# Reading an Antibody Interface on a Pedobacter Protein

Start with a single phenylalanine. It sits in a helix of our target, a putative quorum-sensing-regulated virulence factor from Pedobacter (perhaps one domain of it), and both chains of the antibody lean on it. Everything you will hear, structures and outcomes alike, is computed; nothing has been measured at the bench.

Target: MVEIITDASKMPFGQYKDYPMVNVPAEYLLFLHDNNRAGRVSDYITANMDVLIKEVKTGKNKRLSK

Starting design, VH and VL: VH: QVQLVQSGAEVKKPGSSVKVSCKASGGIISRLSISWVRQAPGQGLEWMGWILSIFGMLNYAQKFQGRVIITADESSNTAYMELNSLKSEDTAVYYCAKHSGGYYYKSEDDYYGDFDIWGQGTMVTVSS VL: DIVLTQTPLSLPVSLGDQASISCRSSQSLLDDPDGLPLHWYLQKPGQSPKLLIYKASNRASGVPDRFSGSGSGTDFTLKISRVEAEDLGVYFCSQILDPKSITFGAGTKLELK

Computed backbone of the complex, before any changes:
Amino acid sequence: MVEIITDASKMPFGQYKDYPMVNVPAEYLLFLHDNNRAGRVSDYITANMDVLIKEVKTGKNKRLSK
Amino acid sequence: QVQLVQSGAEVKKPGSSVKVSCKASGGIISRLSISWVRQAPGQGLEWMGWILSIFGMLNYAQKFQGRVIITADESSNTAYMELNSLKSEDTAVYYCAKHSGGYYYKSEDDYYGDFDIWGQGTMVTVSS
Amino acid sequence: DIVLTQTPLSLPVSLGDQASISCRSSQSLLDDPDGLPLHWYLQKPGQSPKLLIYKASNRASGVPDRFSGSGSGTDFTLKISRVEAEDLGVYFCSQILDPKSITFGAGTKLELK
Repeated sequence: MVEIITDASKMPFGQYKDYPMVNVPAEYLLFLHDNNRAGRVSDYITANMDVLIKEVKTGKNKRLSK
Repeated sequence: QVQLVQSGAEVKKPGSSVKVSCKASGGIISRLSISWVRQAPGQGLEWMGWILSIFGMLNYAQKFQGRVIITADESSNTAYMELNSLKSEDTAVYYCAKHSGGYYYKSEDDYYGDFDIWGQGTMVTVSS
Repeated sequence: DIVLTQTPLSLPVSLGDQASISCRSSQSLLDDPDGLPLHWYLQKPGQSPKLLIYKASNRASGVPDRFSGSGSGTDFTLKISRVEAEDLGVYFCSQILDPKSITFGAGTKLELK
């Protein structure tokens, strides 16, 4: 059974491995998605797509404020 | 299938600017990941930057930061690369290239971020 | 930036030869769950580059099976089992590990002796 990745989960790979997901830069997450490299974090990205796009466009972490 | 058609060759003087266009067909420019890559005569490929405007993403290679401006215009379905303060060393063929896959509601199994579609190239000659 | 070092820079061959081209990355491309973000392109004279191999080892559509890619971490290889005339040109590797830095190797020119 695949564990559900949430804001509190640790990033499982890459340059932000072990960061809380809420602290992984949105631009990096969207890049992984765009390049089909999201792996286990794919569902997290798609579930948060709108807020991640807002973070990139504003330069501010929108997941902490919801 | 996406196709990328670039503007024609240009001859420029040192210190001037050039703006190369890359018109997309078979896809919507704001939903495509577009890189700009140049190649000086007899030389290798050099990545300049990329844009994916639906995500608000715009990245420049360090070497070109401050001299290059990459934009996308949805109404004309065209991406642009502008290079300022031209020098003779900027003489090159400039390519736009689409990253594979790469937009909001994708369905392709072969999306991997490689450059799968390339424009035909635009020769820019900088000479006095 | 991740530096990709290609060897050799020039590879003279006869038709029918096996050819082998190396691309070495200055840092590991491992720890990517969906494969290695290292890709190979062929640029024939007077043409735009064309994708040959994606994710180190997967042939792009329409690429003959005489082309194969392999490697891991920092060391990658493109092999052509039997060189044909249409294979002549310049081969580039590229890496796309990070969205802020995409780089190419310097190229390997495959040419007739």

Numbering runs sequentially along each chain. The phenylalanine is the target's F31. In the starting model, VH W50 and M57 and VL I96 and P99 pack against it. VH F55 covers the target's L30, M49 and I53, VL K100 pairs with the acidic E27, and VL D32 pairs with the basic R37. Each variant below changes the working design, which is the best so far.

## 1. VH Y111F + VL P99D

This variant joins Y111F in VH to P99D in VL, and its predicted binding is reduced. The working design stays. Before the change, P99 packs on the target's F31, while Y111 only grazes N35 and N36. Afterwards the model cannot place either residue with confidence. A likely reason is that a charged aspartate suits aromatic F31 poorly.

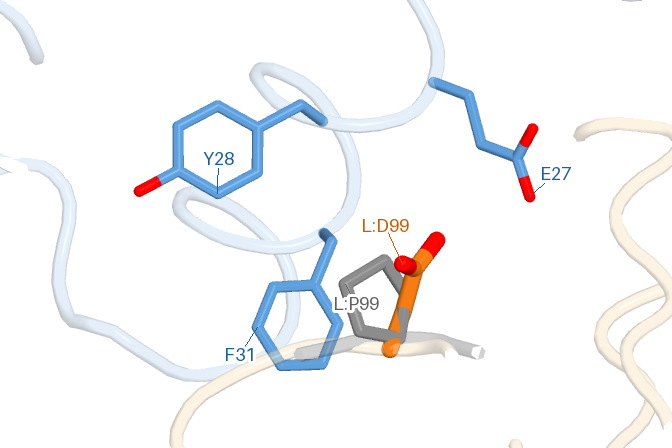
Close-up of VL P99D, old side chain gray and new one orange, with the target's E27, Y28 and F31 in blue. Each close-up shows one of several predicted models, with close polar atoms joined by dashes; the text follows the consensus of the predictions, so the two can differ.

## 2. VH Y111D + VL D34R

With Y111D in VH and D34R in VL, the variant underperforms in silico, so neither mutation is kept. VL D34 starts out packed on the target's R37, its side chain hydrogen-bonded to the backbone of R37, A38 and G39. In the variant, both mutated positions lose a reliable placement. Arginine facing R37 probably brings like charges together.

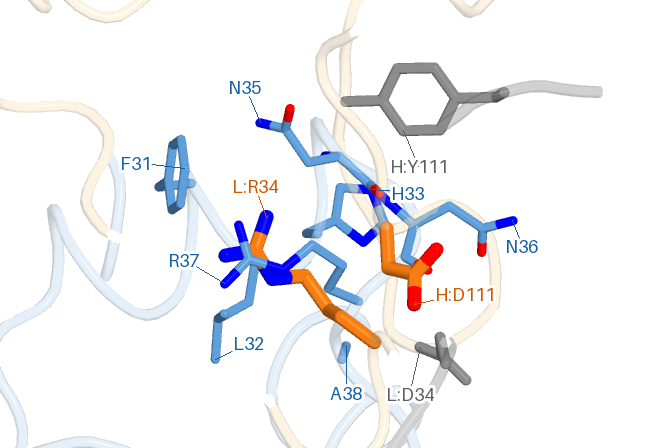
Close-up of VL D34R and VH Y111D, the variant laid onto the earlier design's pose, with the target's F31, L32, H33, N35, N36, R37 and A38.

## 3. VH S100G + VL L30V

Here S100G in VH meets L30V in VL, and the variant comes out ahead in the prediction. Both mutations carry forward. The contacts hardly say why: VH position 100 shifts from a faint touch on the target's D34 to one on N35, and VL position 30 has no steady contact before or after. Elsewhere, VL P99 now also packs on Y28.

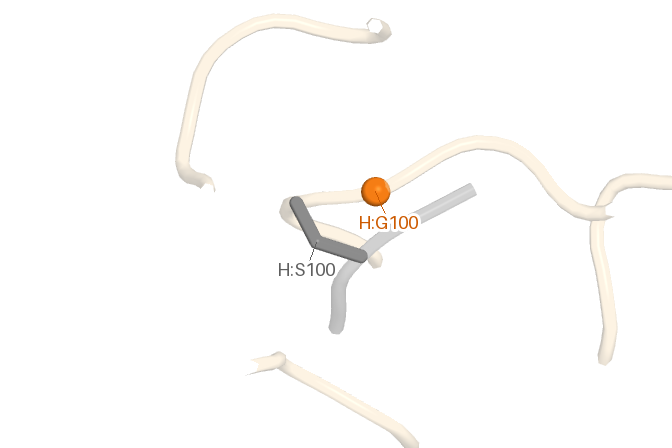
Close-up of VH S100G, with no target residue close enough to be drawn.

## 4. VH M57V + VL D34K

M57V in VH and D34K in VL make a variant whose predicted binding is greatly reduced; the working design stands. M57 had packed on the target's E27, L30 and F31, and VL D34 on R37. Neither replacement has a dependable position in the model. Valine's smaller side chain may cover that patch less well, though the pairing leaves the blame unassigned.

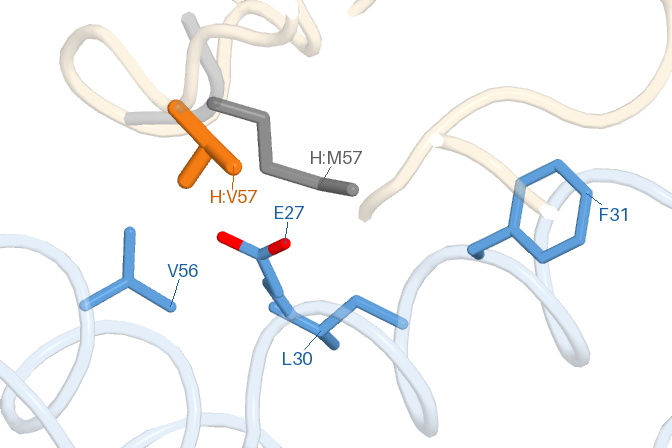
Close-up of VH M57V, with the target's E27, L30, F31 and V56.

## 5. VL D32E + VL P99I

Both mutations, D32E and P99I, lie in VL, and the variant comes out behind in the prediction. It is set aside. E32 keeps only light contact, now with the target's P12 as well as F13. I99 still packs on F31 but trades Y28 for E27. Meanwhile VL K100 loses its salt bridge with E27, and that lost charge pairing may be part of the cost.

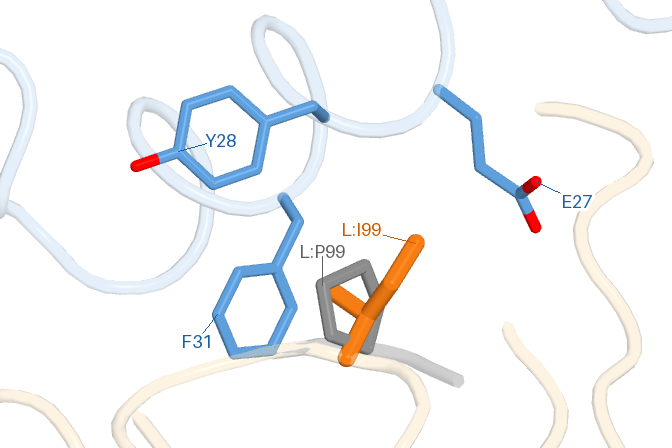
Close-up of VL P99I, with the target's E27, Y28 and F31.

## 6. VH G100R + VH Y111E

Two VH mutations, G100R and Y111E, give a variant that underperforms badly in silico, and the working design is unchanged. R100 finds no steady partner. Y111 had packed on the target's N36; E111 merely brushes N35 and N36. Glutamate has no aromatic ring to replace tyrosine's, which may matter here. VL P33 also loses G39, and VL P99 loses Y28.

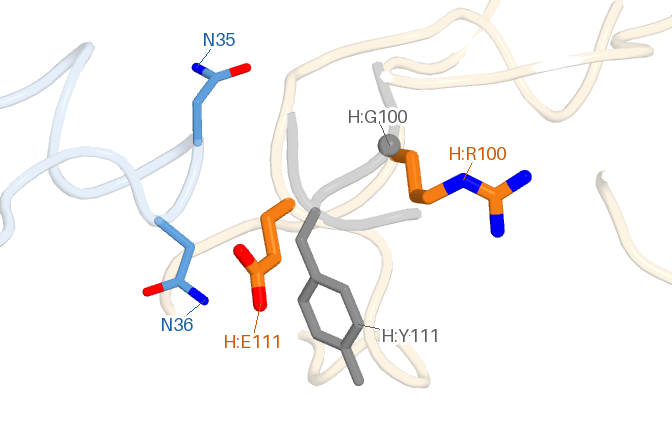
Close-up of VH Y111E and G100R, with the target's N35 and N36.

## 7. VH G113F + VL P33Y

Next come G113F in VH and P33Y in VL. Predicted binding is reduced, and neither mutation stays. F113 gains packing on the target's N35 and N36, where glycine had no steady contact. Y33 keeps G39 but gives up F13. One contact is won and another lost, so the contacts alone do not settle the result.

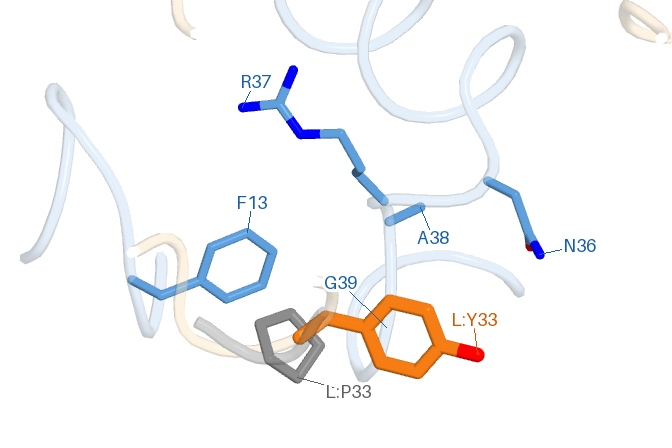
Close-up of VL P33Y, with the target's F13, N36, R37, A38 and G39.

## 8. VH G56R + VH G101V

G56R and G101V, both in VH, yield a variant that comes out behind in the prediction, so the working design holds. There are gains: V101 and G102 each form a backbone hydrogen bond with the target's D34. But R56 now packs against K57, where two positive charges probably repel. VL D31 also loses a salt bridge with R37, and VL P33 its packing on G39.

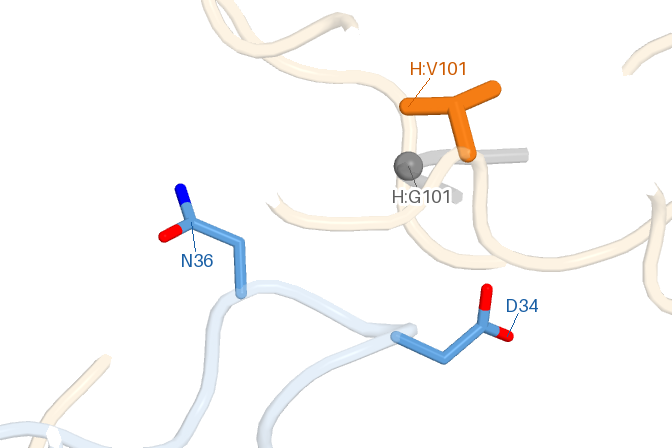
Close-up of VH G101V, with the target's D34 and N36.

## 9. VH Y112S + VL G35N

Take Y112S in VH with G35N in VL: this variant outperforms the working design in silico and replaces it. S112 gives up light touches on the target's N35 and N36. VL N35, by contrast, packs on R37, where glycine had no steady contact; a polar side chain plausibly suits that charged neighbor. VH I54 gains a backbone hydrogen bond to K57, while VL P33 loses F13 and G39, and VL D34 loses R37.

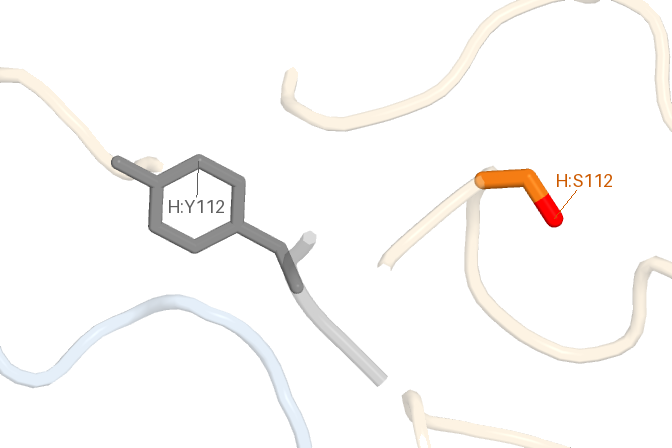
Close-up of VH Y112S, the old binder laid onto the new pose, with no target residue close enough to be drawn.

## 10. VH D114N + VL K100R

The variant with D114N in VH and K100R in VL shows reduced predicted binding, and the working design remains. N114 loses a light touch on the target's N35. R100 keeps the positive charge of K100 yet only grazes E27, without the salt bridge. Losing that pairing is a reasonable suspect, but D114N changes at the same time.

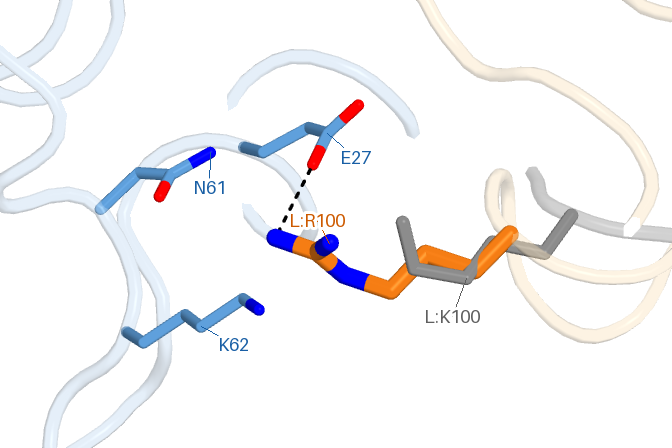
Close-up of VL K100R, with the target's E27, N61 and K62.

## 11. VH G56P + VL D98W

G56P in VH and D98W in VL produce a variant that falls far behind in the prediction. Neither is carried forward. D98 had hydrogen-bonded to the target's Q15; W98 packs on it instead, perhaps because tryptophan is too bulky to stand in for a small acid. Other losses are VH I54 to K57, VH F55 to M49 and VL K100 to E27, against a gain of Y28 by VL P99.

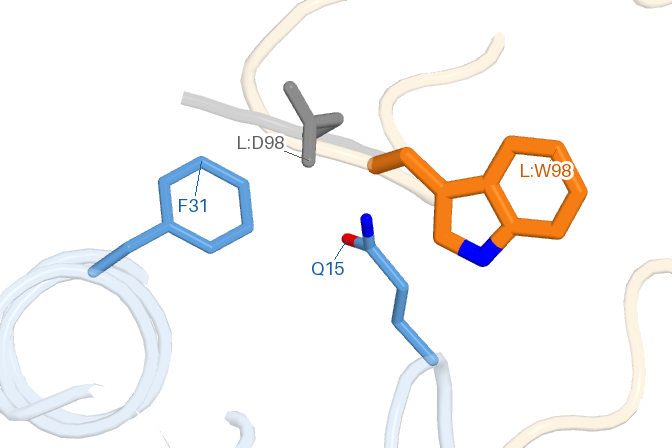
Close-up of VL D98W, with the target's Q15 and F31.

## 12. VH G56V + VL D98V

Now the same two positions carry G56V in VH and D98V in VL, and the variant underperforms in silico. The working design stays put. V56 packs on the target's K57, but V98 only skims Q15 and F31; its nonpolar side chain cannot form the hydrogen bond that D98 made. The VH I54 bond to K57, VH Y103 packing on M49 and the VL K100 salt bridge with E27 also go.

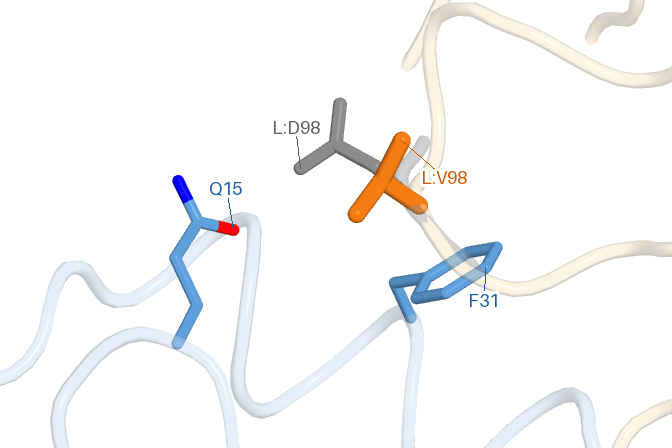
Close-up of VL D98V, with the target's Q15 and F31.

## 13. VH S53P + VL I102F

S53P in VH and I102F in VL bring improved predicted binding, and both enter the working design. P53 touches the target's K57 as lightly as serine did, and VH I54 loses its backbone bond there. VL F102 packs on F31, where isoleucine had no steady contact. Aromatic against aromatic is a plausible source of the gain.

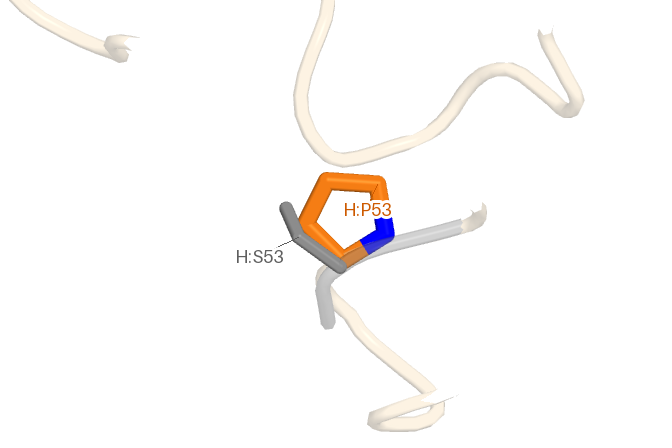
Close-up of VH S53P, with no target residue close enough to be drawn.

## 14. VH F55Q + VH N59Y

With F55Q and N59Y in VH, the variant comes out behind in the prediction and is not kept. Q55 still packs on the target's L30 and I53 and gains a hydrogen bond to D34, but loses M49. A polar side chain probably suits this greasy patch less well. Y59 loses N59's hydrogen bond to E27, and VL K100 its salt bridge there. New backbone bonds from VH I54 to K57 and G100 to N35 do not rescue the ranking.

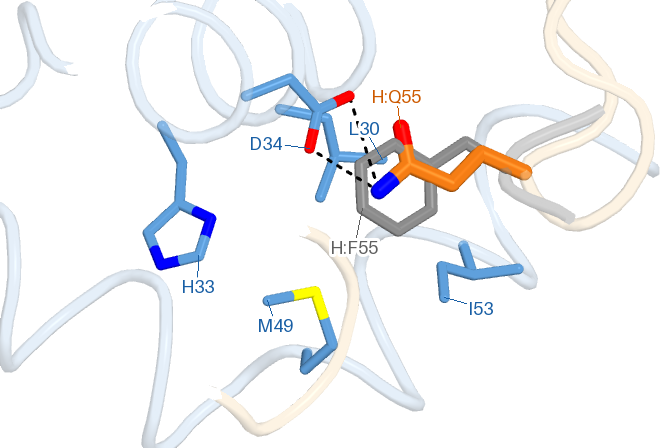
Close-up of VH F55Q, with the target's L30, H33, D34, M49 and I53.

## 15. VH Y104P + VH D114P

Y104P and D114P, both in VH, leave predicted binding sharply reduced, so the working design is retained. Y104 had no steady contact, whereas D114 hydrogen-bonded to the target's N35. Neither proline is placed with confidence. Proline's side chain cannot form that hydrogen bond, which may contribute.

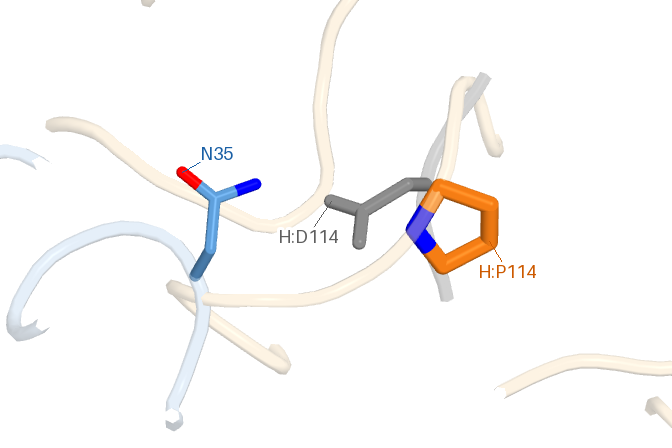
Close-up of VH D114P, the variant laid onto the earlier design's pose, with the target's N35.

## The Overall Best

The best design is the variant with VH S53P and VL I102F, which also carries VH S100G and Y112S and VL L30V and G35N. It is predicted to bind far better than the starting design.

Final design, VH and VL: VH: QVQLVQSGAEVKKPGSSVKVSCKASGGIISRLSISWVRQAPGQGLEWMGWILPIFGMLNYAQKFQGRVIITADESSNTAYMELNSLKSEDTAVYYCAKHGGGYYYKSEDDYSGDFDIWGQGTMVTVSS VL: DIVLTQTPLSLPVSLGDQASISCRSSQSLVDDPDNLPLHWYLQKPGQSPKLLIYKASNRASGVPDRFSGSGSGTDFTLKISRVEAEDLGVYFCSQILDPKSFTFGAGTKLELK

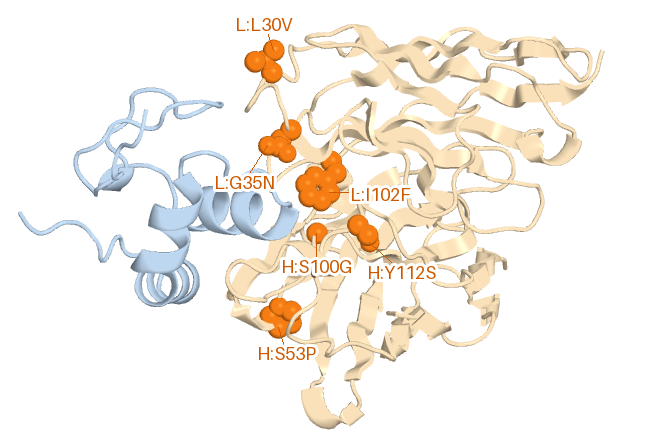
The whole final complex, target pale blue and binder pale orange, with side chains that differ from the start as orange spheres.

## What This Target Wants

The predictions favor a greasy, partly aromatic surface around the target's F31. VH W50 and VL I96 supply some of it untested; VL P99 fares worse as aspartate or isoleucine, and VL F102 arrives with a gain. Keep VH M57 and F55 large and nonpolar over L30, F31, M49 and I53.

Around that core, polar partners matter. For E27, the predictions favor lysine at VL 100, since even arginine loses the salt bridge, and asparagine at VH 59. For Q15, they favor aspartate at VL 98 over tryptophan or valine. Near R37, keep VL 34 free of basic residues, and let VL N35 pack there. Beside the target's N35 and N36, VH Y111 fares worse as phenylalanine, aspartate or glutamate, and VH D114 as asparagine or proline.

Finally, leave VH G56 small near K57: arginine, proline and valine all rank lower. Every variant here changes two positions at once, so these lessons are leanings, not proof about any single residue.